# Side-chain replacements in a nanobody against a bacterial GDSL-type esterase/lipase

The starting design was a 112-residue nanobody (VHH), modelled against a largely helical face of a bacterial GDSL-type esterase/lipase family protein. All structures and binding effects described here were computed rather than measured.

Target: MIVLQGINDMIHDPRTKDPALFAAGYREFVARLHAKGIKVIGATITPIKGWSGYDEQLETTRQGINEFVRTSGVFDAVVDFDKAIQDPADPLKIKPEFDAGDHLHPSDAGNAALAAAVDLGTL

Starting design: EVQLVESGGGLVQAGGSLRLSCVASGITLGNYFHAWYRQPPGNERDWVATISENRIGYADSVKGRFTVSRDNAKNTLYLQMNSLEPEDTATYYCWDVRYDIWGQGTLVTVSS

Modelled complex:
């Protein structure tokens, strides 16, 4: 069983700006893992507002990827990392206690919250 | 079965406007994520615009000129295209993320 979160692809691969291309990429990768008998948990991408590389197009891409993860039915299970560590006062930001300080990487408490979300998602 | 059908394409002079429609059947558009794409002749399909519950996004090349909207009473997605340029010539498609389905497209030709 593998937890799949696409944050690094979103940040580094310009093709993920296109919702249909990231959807096709997820489907292909999951199909390869299923052919090997591996179950896949799809994880939403965590909040990034305030990160030095942030812009509005990247946020739009994140929302599209997260909608695909939540709704497509491609994955064996879904875990909502975005909701697990978002700031209730501004859901586009990581909650301060869960933020490593750069608005991108989770703190130790943030990583513990993500791990707890995986445990609940596998029940 | 689930279908998306685009319409409203045609021939228009540069600087003109068109409004495209994408009518869904077999599903409710609701507030789910949908997108407009376009495929210029002889080229790959390009992302144009997205609409979701909370956000609307546009490709840089159309920002300020195109507006996406949705009328749930008519189960229809719209693309308003203003200040059209010859580079906007393409077949335009709508896309539903949930079912990964496309319409058959509607051709827009912008003459100079």
């Amino acid at each position: 069983m593998i937890v799949l979160q696409g944050i690094n692809d979103m940040i580094h691969d310009p093709r993920t700006k296109d919702p249909a291309l990231f959807a096709a990429g997820y489907r292909e990768f999951v199909a390869r893992l299923h052919a090997k008998g591996i179950k896949v948990i799809g994880a939403t991408i965590t909040p990034i507002k305030g990160w030095s590389g942030y812009d509005e197009q990247l946020e739009t891409t994140r929302q599209g990827i997260n909608e695909f993860v939540r709704t497509s039915g491609v994955f064996d299970a879904v875990v909502d990392f975005d909701k697990a560590i978002q700031d209730p006062a501004d859901p586009l930001k990581i909650k301060p206690e869960f933020d490593a300080g750069d608005h991108l990487h989770p703190s130790d408490a943030g990583n513990a919250a993500l791990a707890a979300a995986v445990d609940l998602g596998t029940l | 079965e689930v279908q998306l059908v685009e319409s409203g394409g045609g021939l228009v002079q540069a600087g003109g406007s068109l409004r495209l429609s994408c009518v869904a059947s077999g599903i409710t558009l609701g507030n789910y994520f949908h997108a407009w794409y376009r495929q210029p002749p002889g080229n790959e399909r390009d992302w144009v615009a997205t609409i979701s519950e909370n956000r609307i996004g546009y490709a840089d090349s159309v920002k300020g000129r195109f507006t996406v909207s949705r009328d749930n009473a008519k189960n229809t997605l719209y693309l308003q295209m203003n200040s059209l340029e010859p580079e906007d010539t393409a077949t335009y498609y709508c896309w539903d993320v949930r079912y990964d389905i496309w319409g058959q497209g509607t051709l827009v030709t912008v003459s100079s």

Numbering is sequential along each chain, not an antibody scheme. In CDR1, Phe33 lay against the target's Pro19, Gln63, Gly64 and Glu67, and Tyr32 against its Thr71. In CDR2, Arg55 formed a salt bridge with target Glu56. In CDR3, Trp95 covered the target's Pro19, Ala20 and Ala23, Val97 met its Glu67 and Phe68, and Asp100 paired with its Arg27. Framework residues Tyr37, Trp47 and Trp102 gathered around target Asp18 and Ala20.

Each step altered the incumbent, the best design up to that point.

## Step 1. R98Q

With R98Q in place, the binder was predicted to bind worse than the incumbent. Arg98 in CDR3 had only grazed the target's Arg27, Thr71 and Ser72, yet the variant could not be placed reliably. Those light contacts did not explain the loss.

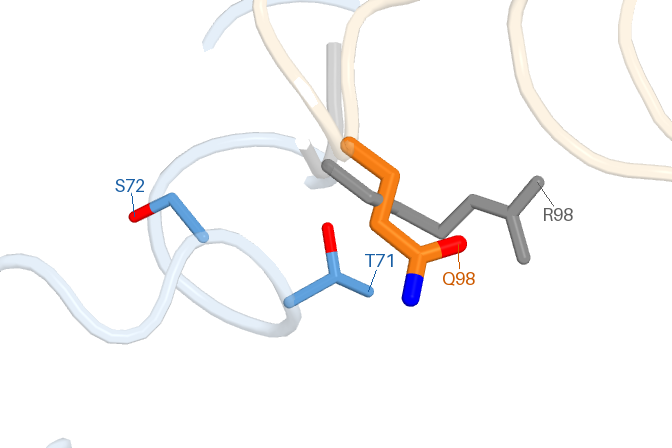
R98Q near target Thr71 and Ser72, with the old side chain gray, the new one orange and target residues blue. The close-ups each come from a single predicted structure, whose polar contacts are dashed; the discussion ignores those that don't recur across predictions.

## Step 2. Y32E + V97D + D100N

Predicted binding after Y32E + V97D + D100N was far worse than the incumbent's, and no dependable pose emerged. Binder positions 32 and 97 gained negative charges near target Glu67, while position 100 lost the charge that had paired with target Arg27. Any of these might have contributed.

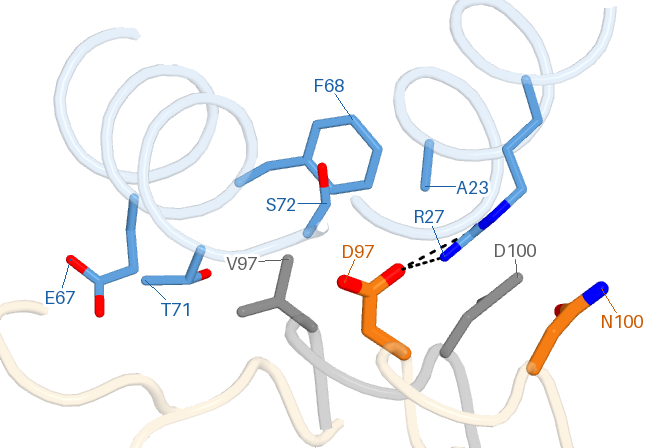
V97D and D100N with target Arg27, Glu67 and Phe68.

## Step 3. F33N + W95I + R98Y

The binder bearing F33N + W95I + R98Y greatly underperformed the incumbent in the predictions, and its placement was uncertain. Removing two aromatic rings that had covered target Pro19 probably cost packing, although the three effects could not be separated.

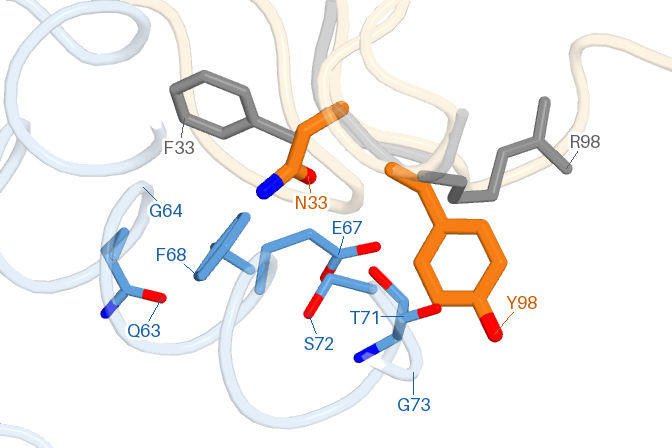
F33N and R98Y laid onto the earlier pose, near target Gln63, Glu67 and Thr71.

## Step 4. F33S

With F33S alone, the binder was expected to bind worse, and it had no reliable pose. Serine was presumably too small to span the target's Pro19, Gln63, Gly64 and Glu67. Glycine, lacking a side chain, leaves room on a helix for a flat ring.

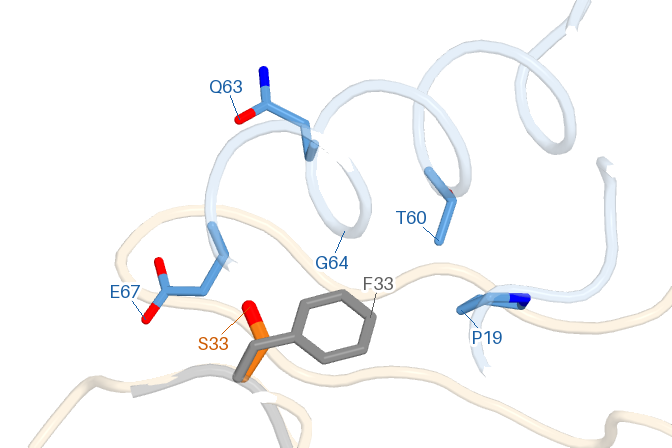
F33S with target Pro19, Gln63, Gly64 and Glu67.

## Step 5. F33Y

Computed binding after F33Y was on par with the incumbent's. Tyrosine preserved the ring's packing and added a hydrogen bond to the backbone of target Thr60. The ring appeared to matter more than the hydroxyl, and Phe33 was retained.

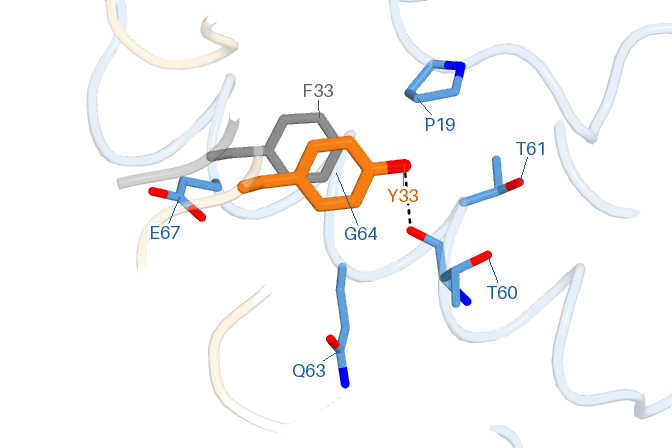
F33Y with target Pro19, Thr60, Gln63, Gly64 and Glu67.

## Step 6. Y32T

The binder bearing Y32T performed like the incumbent in the model and was not adopted. Threonine gave up the packing on target Thr71 and only brushed Glu67, which gained a hydrogen bond from the backbone of binder Phe33. This ring seemed dispensable.

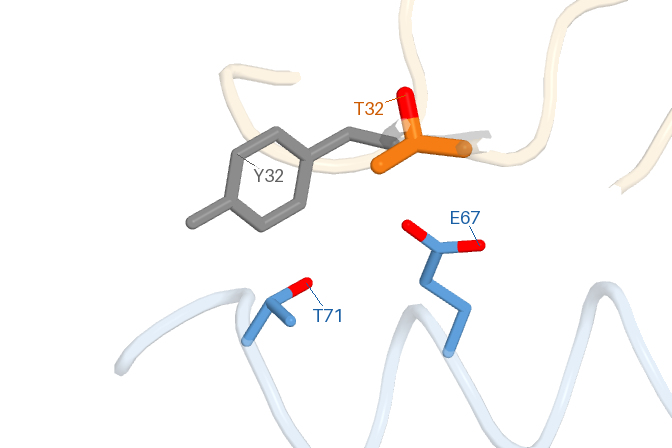
Y32T with target Glu67 and Thr71.

## Step 7. Y32E

With Y32E in place, the binder was predicted to bind worse. Glutamate lost the contact with target Thr71 and sat close to target Glu67. Since threonine had been tolerated, repulsion between the carboxylates was the likelier cause.

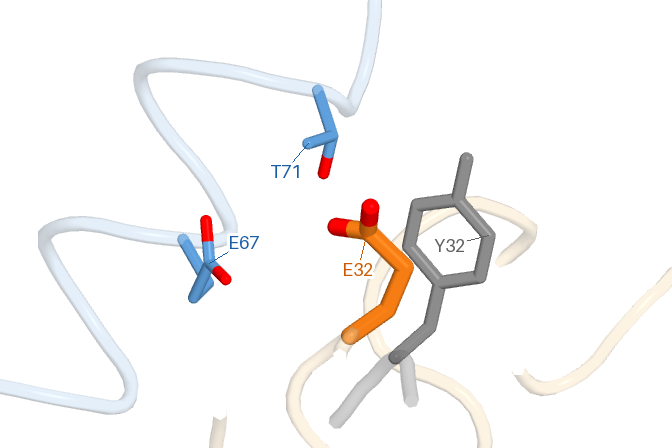
Y32E with target Glu67 and Thr71.

## Step 8. D100G

Predicted binding after D100G matched the incumbent's. Glycine abolished the salt bridge to target Arg27 and scarcely reached that residue. The pair may have added little, as is common where water competes for charges. Asp100 stayed.

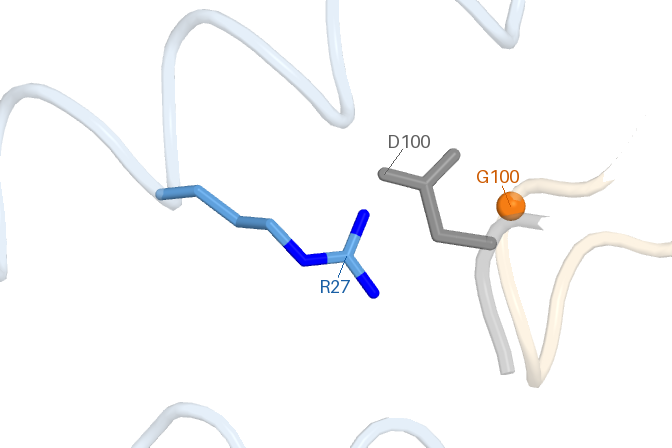
D100G with target Arg27.

## Step 9. G57S

The binder bearing G57S outperformed the incumbent in the predictions and succeeded it. Gly57 in CDR2 had hardly touched target Thr60, whereas serine packed against it and hydrogen-bonded to target Gln57. Binder Ser52 and the Phe33 backbone gained hydrogen bonds to target Gln63 and Glu67, respectively, although Phe33 left Gln63. A small polar side chain apparently suited this polar surface.

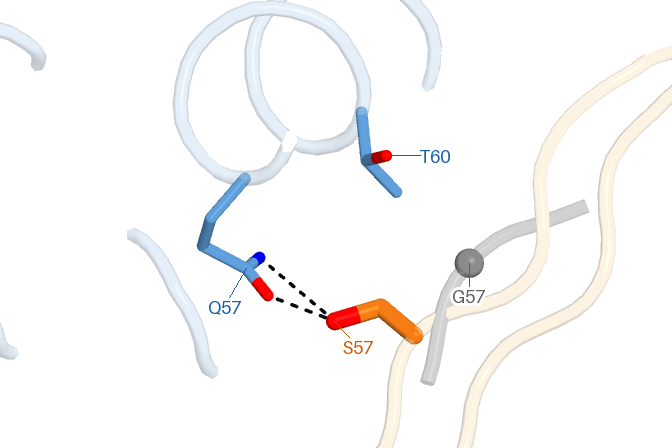
G57S with target Gln57 and Thr60.

## Step 10. S57T + R98A + D100E

With S57T + R98A + D100E, the binder was expected to bind far worse, and no trustworthy pose was found. The first and last replacements were conservative, but alanine removed the arginine that now rested on target Thr71. That loss was a plausible but unisolated cause.

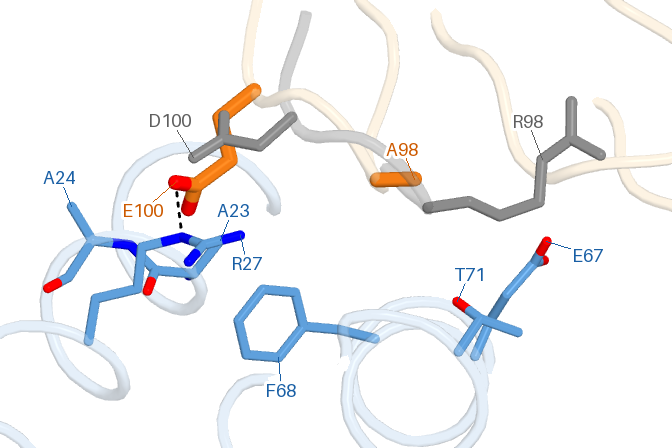
R98A and D100E with target Arg27, Glu67 and Thr71.

## Step 11. F33L + R98L + D100N

Modelled binding after F33L + R98L + D100N was far worse than the incumbent's. The binder shifted: Leu33 met the target's Pro19 and Phe68 but left Gly64 and Glu67, and Leu98 lay against its Gly73 instead of Thr71. The salt bridges to target Arg27 and Glu56 both disappeared, and new hydrogen bonds evidently did not compensate.

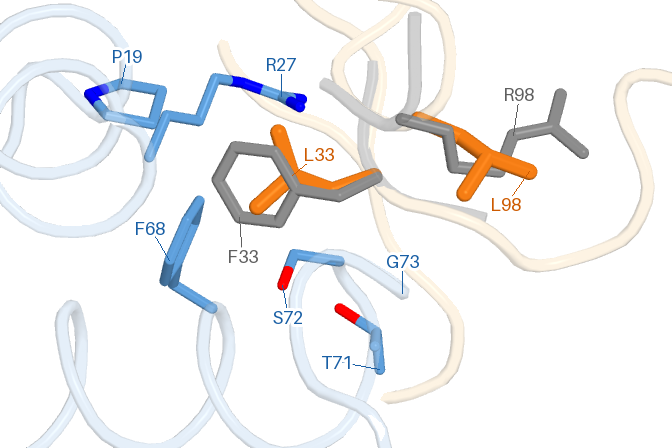
F33L and R98L near target Pro19, Phe68 and Gly73, with the old binder laid onto the new pose.

## Step 12. R55F

The binder bearing R55F was predicted to outperform the incumbent and was carried forward. Phenylalanine surrendered the salt bridge to target Glu56 but packed across Glu59, Thr60 and Gln63. Binder Phe33 and Trp47 gained packing on target Gln63 and Thr60, respectively, while the hydrogen bonds from binder Ser52 and Phe33 lapsed. Covering the aliphatic parts of these polar residues seemed worth more than the charge pair.

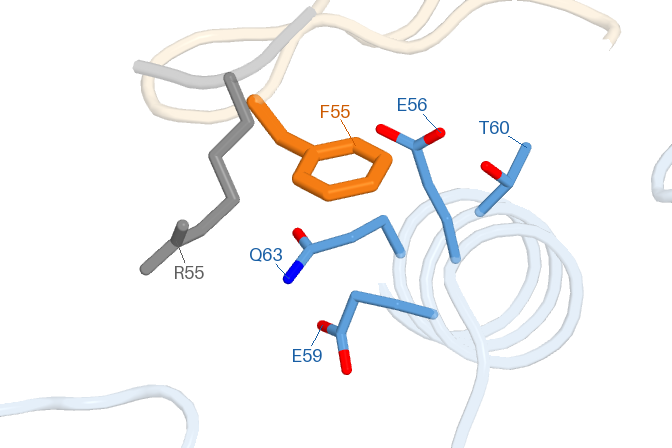
R55F near target Glu56, Glu59, Thr60 and Gln63, with the old binder laid onto the new pose.

## Step 13. V97A

With V97A in place, the binder was predicted to bind worse. Alanine still touched target Glu67 but no longer reached Phe68. Binder Thr50 gained a hydrogen bond to target Thr60 as binder Ser57 lost one. Reduced hydrophobic packing may have been the cost in this background.

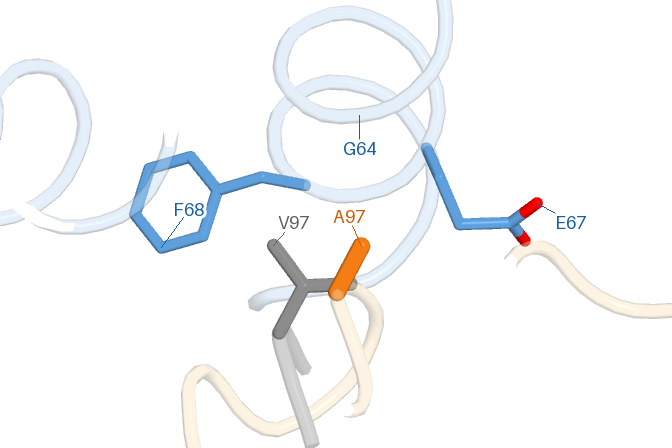
V97A with target Gly64, Glu67 and Phe68.

## Step 14. Y32R + S57Y + V97P

Computed binding after Y32R + S57Y + V97P was worse than the incumbent's. Arg32 formed a salt bridge with target Glu67, and Pro97 kept valine's contacts. Tyr57 traded a hydrogen bond for packing on the target's Glu56, Glu59 and Thr60, while binder Phe55 lost touch with Glu59. The neighbouring rings may have competed for space.

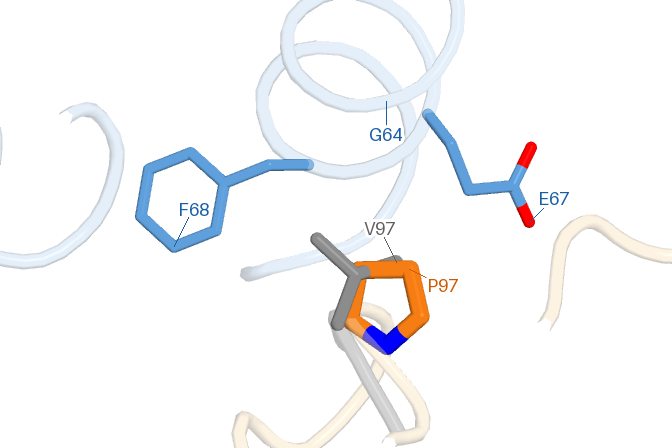
V97P with target Gly64, Glu67 and Phe68.

## Step 15. S57G + Y58E + V97A

The binder bearing S57G + Y58E + V97A far outperformed the incumbent in the predictions and took its place. The restored Gly57 lost serine's hydrogen bond to target Thr60, and Ala97 again fell short of target Phe68. In CDR2, Glu58 made a backbone hydrogen bond to target Glu56, which Tyr58 had only skimmed. Framework Arg45 formed a salt bridge with target Asp18 as binder Tyr37 lost its hydrogen bond there.

V97A alone had been unfavorable, and the new bond at position 58 did not involve the glutamate side chain. The gain therefore probably reflected a joint resettling of the interface, attributable to no single replacement.

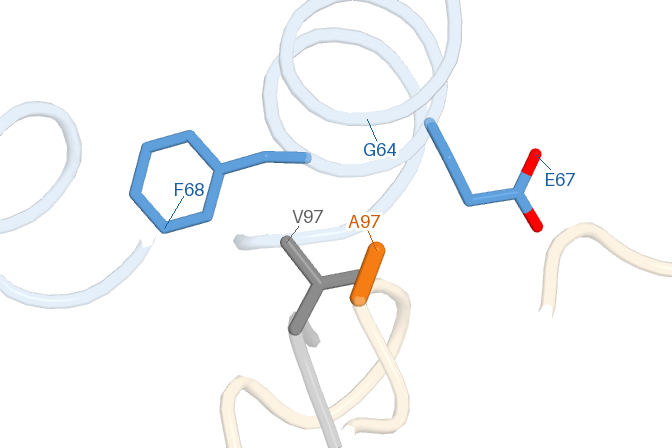
V97A with target Gly64, Glu67 and Phe68.

## Step 16. F55Y + A97V + D100T

With F55Y + A97V + D100T, the binder was expected to bind far worse. Tyr55 hydrogen-bonded to the backbone of target Glu56, and Val97 regained target Phe68. However, Thr100 could not form the salt bridge to target Arg27, and the binder's Arg45 and Asn54 lost their bonds to target Asp18 and Gln63. The local gains apparently came at the expense of the wider fit.

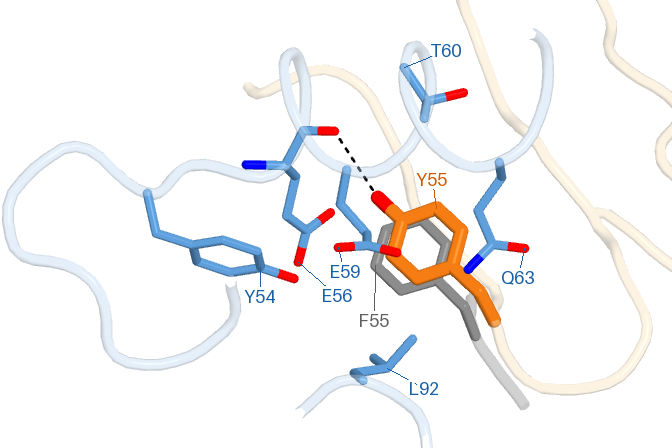
F55Y with target Glu56, Glu59, Thr60 and Gln63.

## Step 17. R98L

Predicted binding after R98L was far worse than the incumbent's. Arg98 had packed on the target's Glu67 and Thr71, its backbone hydrogen-bonding to the latter, whereas leucine made only glancing contacts. The salt bridges from binder Arg45 and Asp100 also vanished, suggesting that the long, basic side chain helped hold the whole pose.

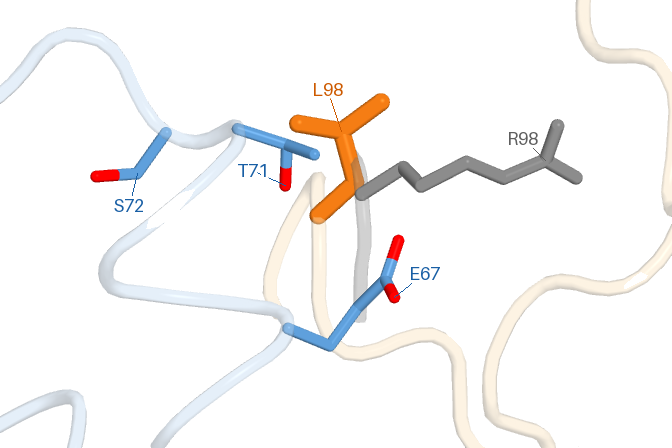
R98L with target Glu67, Thr71 and Ser72.

## Step 18. Y32H + F33N + F55H

The binder bearing Y32H + F33N + F55H fell far short of the incumbent in the model and could not be placed with confidence. Three rings spanning target Glu56 to Glu67 gave way to smaller, more polar groups. The result agreed with the earlier sensitivity of binder position 33 without isolating it.

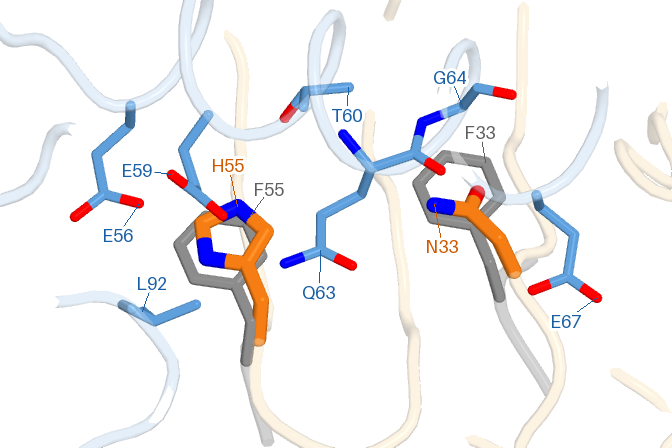
F33N and F55H with target Glu56, Thr60, Gln63 and Glu67.

## Step 19. G57L

With G57L in place, the binder was predicted to bind far worse, and its pose was unresolved. Gly57 had only just touched target Glu56. Since serine had helped earlier, leucine's bulk probably crowded the CDR2 contact, although no clash could be confirmed.

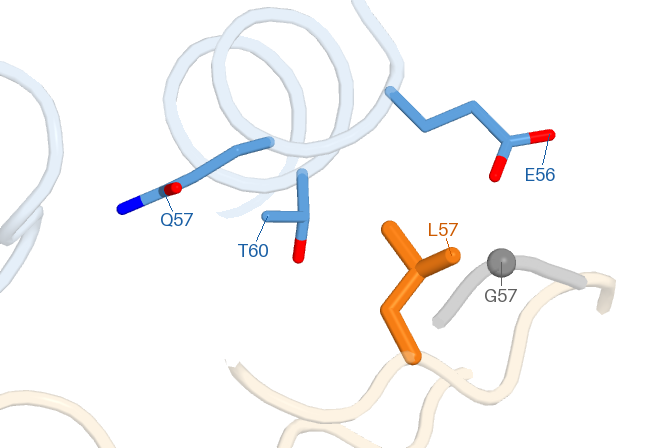
G57L with target Glu56, Gln57 and Thr60.

## Final design and preferences of the target

The best design came from step 15 and differed from the start by R55F + Y58E + V97A. Its interface was modelled with confidence, and its predicted binding was far better than that of the starting design.

Final design: EVQLVESGGGLVQAGGSLRLSCVASGITLGNYFHAWYRQPPGNERDWVATISENFIGEADSVKGRFTVSRDNAKNTLYLQMNSLEPEDTATYYCWDARYDIWGQGTLVTVSS

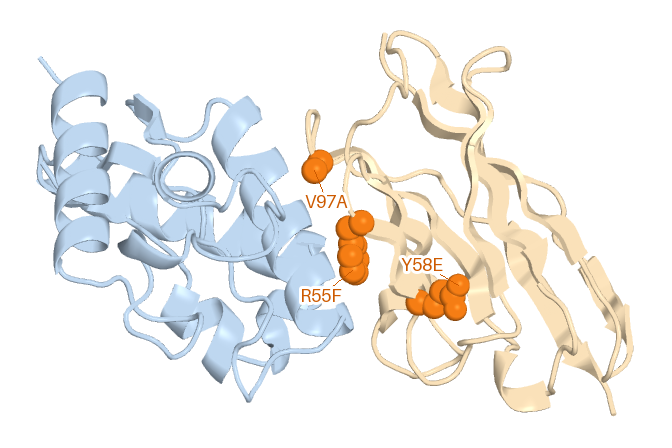
The final complex, with the target pale blue, the binder pale orange and side chains that differ from the start as orange spheres.

The predictions favored aromatic cover along the target helix from Glu56 to Glu67: phenylalanine or tyrosine at binder position 33, over Gly64, and phenylalanine at 55, over Glu59, Thr60 and Gln63. They also favored arginine at 98, beside target Glu67 and Thr71, and glycine or serine at 57. Glu58 and Ala97 were supported only together with Gly57.

The binder's Trp47 and Trp95 supplied further packing, its Thr50, Ser52 and Asn54 hydrogen-bonded to target Thr60 and Gln63, and its Arg45, Lys63 and Asp100 paired with target Asp18, Glu56 and Arg27, respectively. None of these was shown individually to be essential.

The predictions disfavored an acidic side chain at binder position 32, loss of the ring at 33, bulk at 57 and removal of Arg98. An added hydrogen bond or salt bridge did not by itself ensure better predicted binding.